# A minibinder against acyl carrier protein

The target is acyl carrier protein from Lactobacillaceae.

Target sequence: MTKQEIFDKISKIIEDRFEVSKDKITNDLNFRTDLDADSIDFVEFIMELEDTFGAEISDDDAEKLTTIGQVVDYIYDHQEKTD

Starting design: SREERIRVRRYYGLAPVREFARVLEEVEREQVSDSPEAFIRLFLELIREKAGDEPISIYVRLYRFLRENAGKSAEELASDLRRFLAELKEELRQ

All structures and binding effects here are computed rather than measured, so they may be mistaken.

## The charged rim and the center of helix 3

The first round makes three substitutions in the binder: R9P, R48Q and R64Q. R9 forms a salt bridge with target D60, and R48 pairs with target D38, D41 and E44 while resting on I40. R64 pairs with target E50 and hydrogen-bonds to the backbone of I57. The variant comes out behind the starting design in the prediction, and no reliable complex emerges. Removing three positive charges that face acidic residues is a likely cause, though proline could also disturb helix 1.

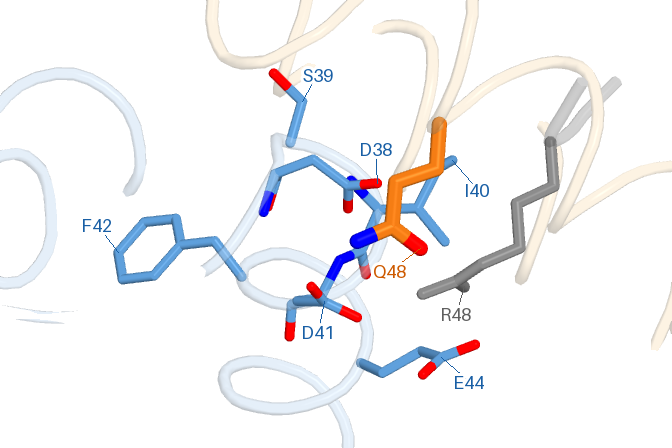
R48Q, overlaid on the parent's pose near target D38, I40, D41 and E44, with the old side chain gray, the new one orange and target residues blue. Only one of the repeated predictions is pictured each time, with dashes for its possible hydrogen bonds; the text follows the consensus of the predictions, so the two can differ.

Round 2 combines R9N, P55S and V60T. Besides R9's bridge to target D60, this involves P55, which grazes target E63, and V60, which lies against target V43 and D59. The prediction puts it behind, again without a dependable pose. A lost charge, a looser loop or a polar group beside V43 could each be responsible.

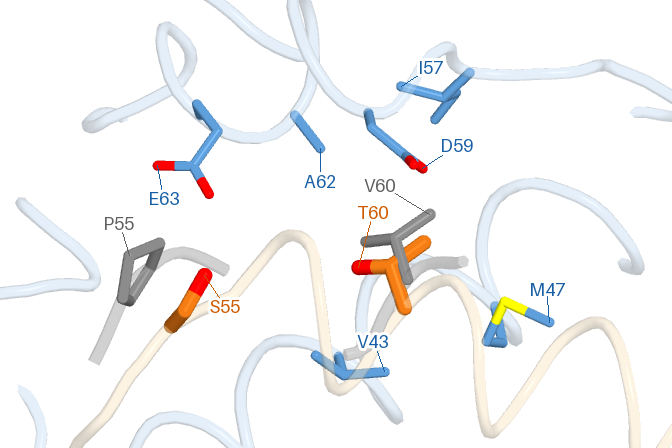
V60T and P55S, with target V43, M47, D59 and E63.

Round 3 brings R18E, I56V and Y63L. Binder R18 has no lasting target contact. I56 touches target S39 and F42 and makes a backbone hydrogen bond with E63, while Y63 covers target I40, V43, E44 and M47. This design comes out far ahead in the prediction and becomes the parent.

V56 now sits against target F42 and E63, and L63 keeps I40, V43 and M47. Binder I47 reaches target I40, D53 gains a backbone hydrogen bond with S39, and R67 meets M47, although binder R61 loses its salt bridge to D59. Leucine may fit the hydrophobic patch more snugly than tyrosine, but no single substitution can take the credit.

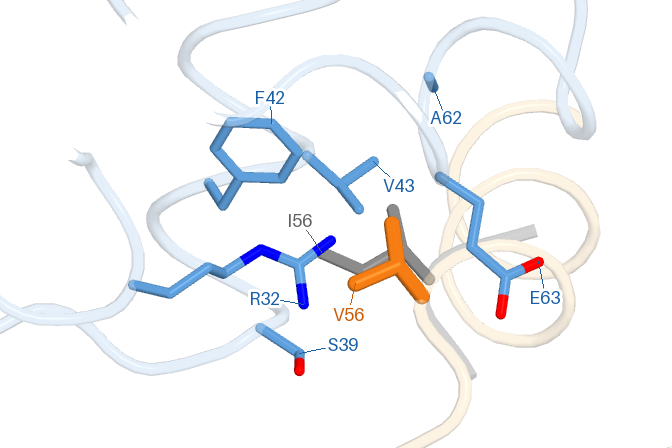
I56V, with target S39, F42, V43 and E63.

## Helix 4 and the loop before helix 3

Round 4 tests K89A, at a helix 4 position with no stable target contact. It comes out ahead in the prediction and is carried forward. A89 makes no steady contact either, but binder R61 recovers its bridge to target D59. Any effect is presumably indirect, perhaps through alanine's preference for helices.

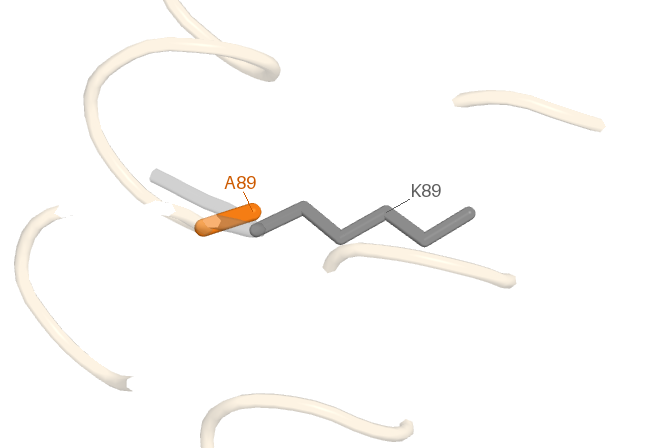
K89A, with no target residue near enough to draw.

In round 5 the substitution is D53E. Binder D53 lies against target D38, despite their shared charge, and makes several hydrogen bonds with S39. The variant falls behind in the prediction. E53 keeps only one of those bonds, through its backbone, and R61's bridge to target D59 disappears. The extra methylene probably carries the carboxylate past the spot where S39 can hold it.

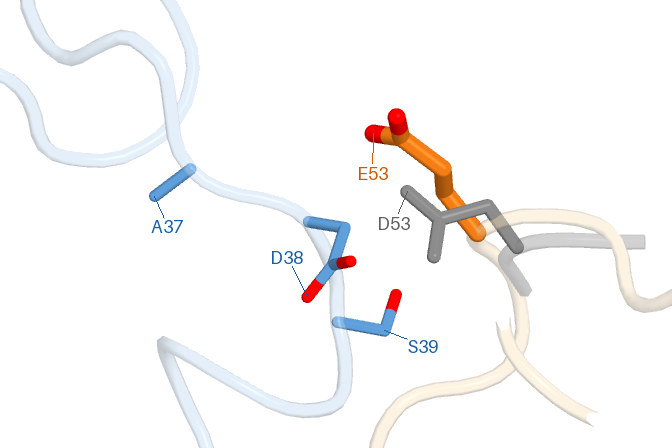
D53E, with target A37, D38 and S39.

## Along helix 3 and across to helix 2

Round 6 makes R61N, replacing an arginine that both leans on target D59 and pairs with its charge. In the prediction it comes out far behind, with no trustworthy placement of the binder. Asparagine is short and neutral, so it likely cannot supply either the reach or the charge.

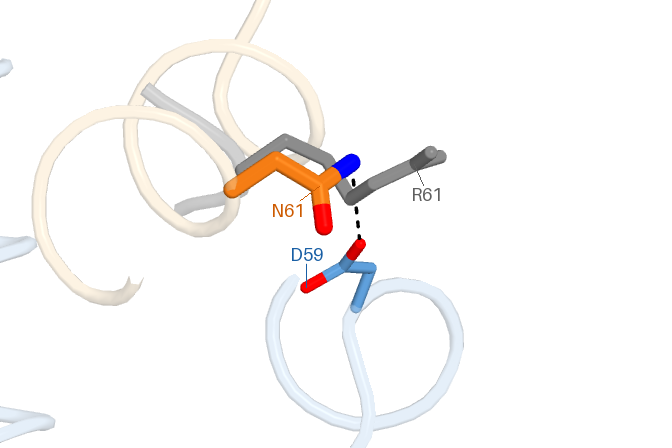
R61N, with target D59.

R67E follows in round 7. Binder R67 rests on target M47 and forms salt bridges with E50 and D51. The result lands behind the parent in the prediction. E67 still touches M47, but both bridges are gone and its negative charge sits close to D51, probably turning attraction into repulsion.

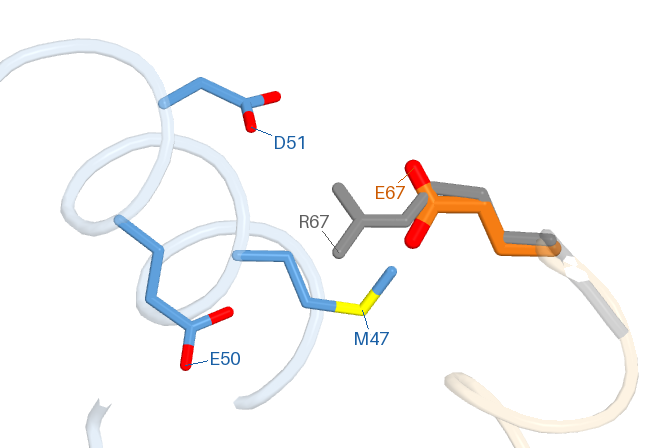
R67E, with target M47, E50 and D51.

Round 8 joins D53Q, V60K and L63I. In the parent, D53 hydrogen-bonds with target S39, V60 contacts target V43 and D59, and L63 contacts target I40 and V43. The trio comes out far behind in the prediction.

Q53 only brushes S39, and I63 trades I40 for M47. K60 forms salt bridges with target E50 and D59, while binder R61 loses D59 altogether. New salt bridges evidently do not guarantee a gain. Here they may simply displace an existing one while the loop loses its hold.

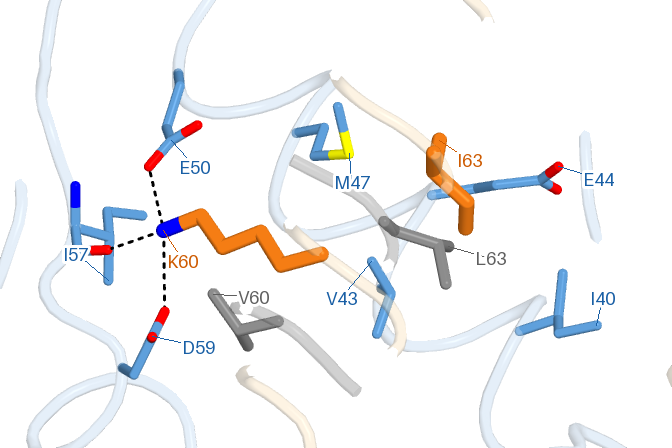
V60K and L63I, with target I40, V43, M47, E50 and D59.

Round 9 makes R48K in helix 2, where the arginine bridges target D38 and D41 and lies on I40. The prediction places it far behind. K48 touches D38 and I40 but forms neither salt bridge, and binder D53 loses part of its contact with target D38 and S39. Charge alone seems insufficient: arginine's broad guanidinium group can engage two carboxylates in a way that lysine's single amine may not.

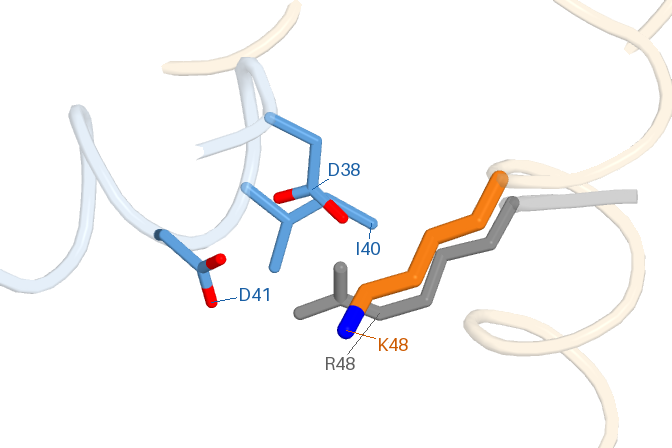
R48K, with target D38, I40 and D41.

## Helix 1 and the start of helix 3

Round 10 introduces P16L at a helix 1 position that does not steadily touch the target. The variant comes out ahead in the prediction and is the new parent. L16 also stays off the interface, and the only added contact is a backbone hydrogen bond from binder S57 to target E63. The contacts explain little, but replacing a proline may steady the helix.

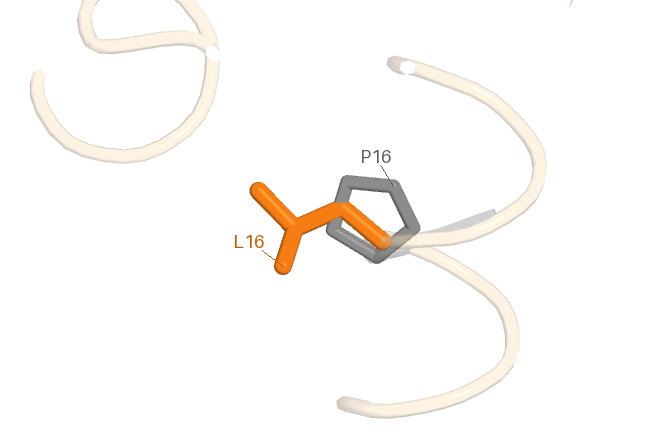
P16L, with no target residue within drawing range.

Round 11 tries S57L. Binder S57 sits against target D59 and hydrogen-bonds to E63 through both backbone and side chain. This one comes out behind in the prediction. L57 keeps the D59 contact without the hydrogen bonds, and binder R64 picks up a bridge to D59. A bulky hydrophobic side chain probably fits poorly among these acidic residues.

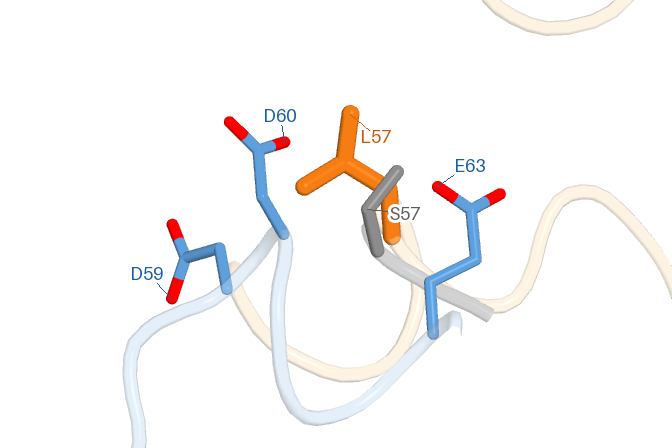
S57L, with target D59, D60 and E63.

In round 12, V56I restores the starting residue where valine touches target F42 and E63. It comes out about level in the prediction, so valine stays. I56 adds contacts with target S39 and A62 and a backbone bond to E63, while binder S57 loses a hydrogen bond to E63. Either branched side chain seems to serve, which suggests that I56V was not the main source of round 3's gain.

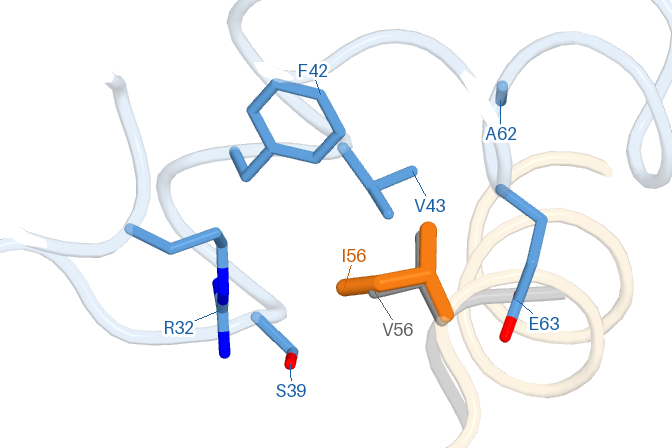
V56I, with target S39, F42, A62 and E63.

## Helix 3 and its flanking contacts

Round 13 combines R9L, P55E and L63Y. R9 pairs with target D60, P55 lightly touches target E63, and L63 sits on target I40 and V43. Together they come out far behind in the prediction.

L9 loses touch with the target, and E55 puts a negative charge beside E63. Y63 contacts V43, E44 and M47, hydrogen-bonding to E44, but leaves I40, as does binder L44. This fits a preference for leucine at binder position 63, though the two charge changes could equally explain it.

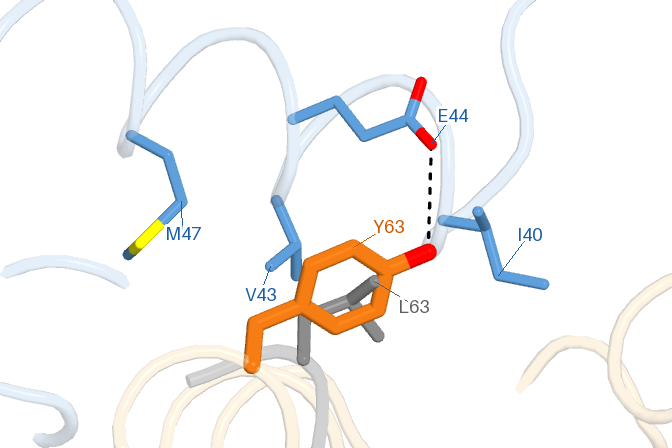
L63Y, with target I40, V43, E44 and M47.

Round 14 returns to the arginine paired with target D59, making R61L. The variant ends up far behind in the prediction and has no credible pose. Since polar asparagine and hydrophobic leucine fare alike, the long, positively charged side chain is probably what matters.

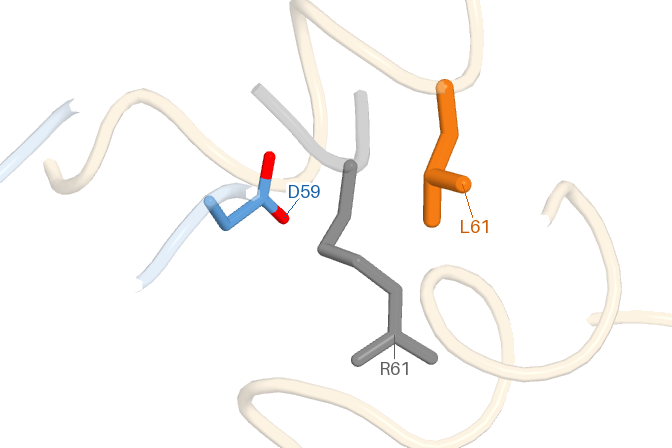
R61L, with target D59.

Round 15 makes P55G at the loop proline that just reaches target E63. It comes out far behind in the prediction, and the binder finds no convincing position. So slight a contact cannot explain this. More likely, proline's rigid ring shapes the loop and positions binder D53 and the start of helix 3.

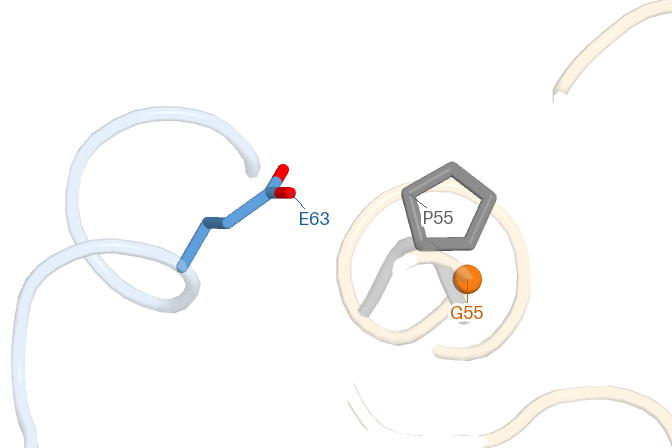
P55G, overlaid on the parent's pose beside target E63.

Y59F, in round 16, removes the hydroxyl from a binder ring that lies on target S39 and I40. The prediction shows essentially no change, and the parent is retained. F59 keeps both contacts, so the ring appears to do the work.

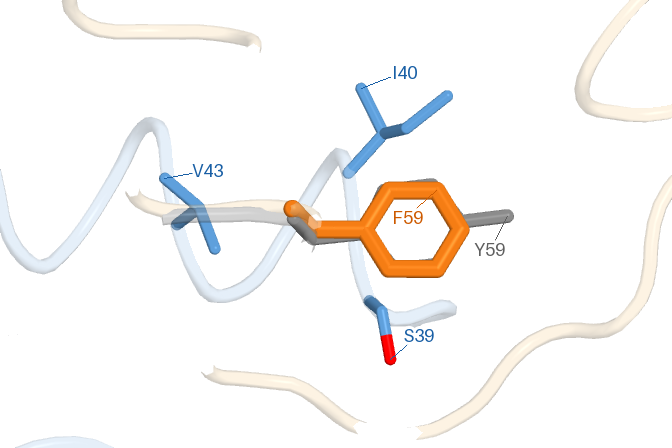
Y59F, with target S39, I40 and V43.

Round 17 makes S57A, at the serine that touches target D59 and hydrogen-bonds to E63. It comes out roughly even in the prediction and is not adopted. A57 keeps D59 and loses the hydrogen bonds, just as leucine does. Those bonds therefore seem dispensable, and size better explains the S57L result.

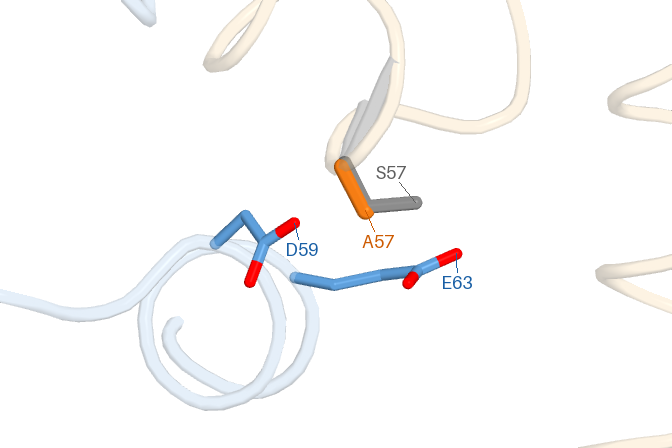
S57A, with target D59 and E63.

Round 18 combines L63V, R64L and R67K. L63 covers target I40 and V43, R64 holds target E50 and the I57 backbone, and R67 engages target M47, E50 and D51. The prediction leaves this variant far behind, without a reliable pose. Shrinking the central leucine and removing both arginines at E50 could each contribute.

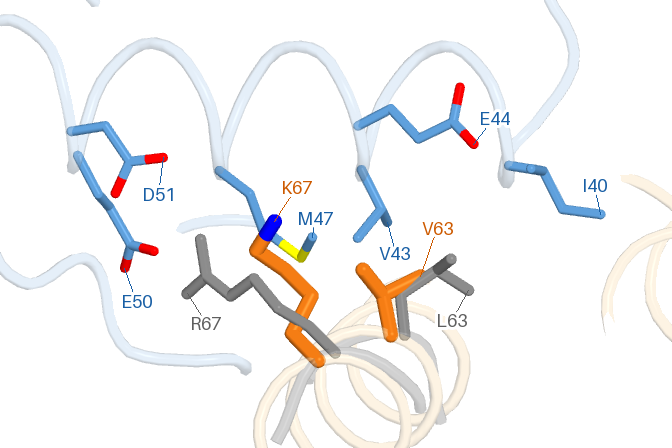
R67K and L63V, overlaid on the parent's pose near target I40, V43, M47, E50 and D51.

## What this target wants

The best design is the parent from round 10, carrying P16L, R18E, I56V, Y63L and K89A. It comes out far ahead of the starting design in the prediction, with a confidently modelled interface.

Final design: SREERIRVRRYYGLALVEEFARVLEEVEREQVSDSPEAFIRLFLELIREKAGDEPVSIYVRLLRFLRENAGKSAEELASDLRRFLAELAEELRQ

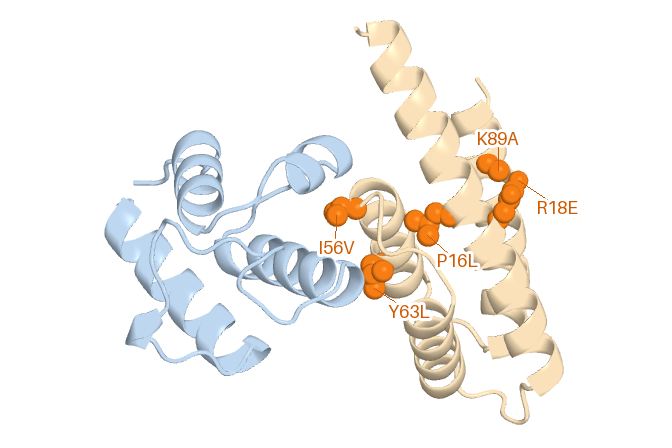
The final complex, with the target pale blue, the binder pale orange and side chains that differ from the start as orange spheres.

The predictions favor a hydrophobic center surrounded by positive charge. Binder L44, I47, V56, Y59, V60 and L63 cover target I40, F42 and V43. Position 56 accepts valine or isoleucine, and 59 accepts tyrosine or phenylalanine. Leucine looks preferable at 63, although it is never tested alone.

Around that center, arginines meet the target's acids: binder R48 with D38 and D41, R61 with D59, and R67 with E50 and D51. Single substitutions support all three, and at 48 even lysine falls short. Binder R9 with target D60, and R64 with target E50, also look worth keeping, though they change only in combinations.

In the binder's loop, the predictions favor aspartate at 53 against target S39 and proline at 55. Binder D53 and E54 also pair with target R32 in the final model. Position 57 suits a small residue, and away from the interface, helix-friendly L16 and A89 help. The changes to avoid are removing the rim arginines, adding negative charge near target D51, lengthening residue 53, loosening the loop and putting bulk at binder position 57.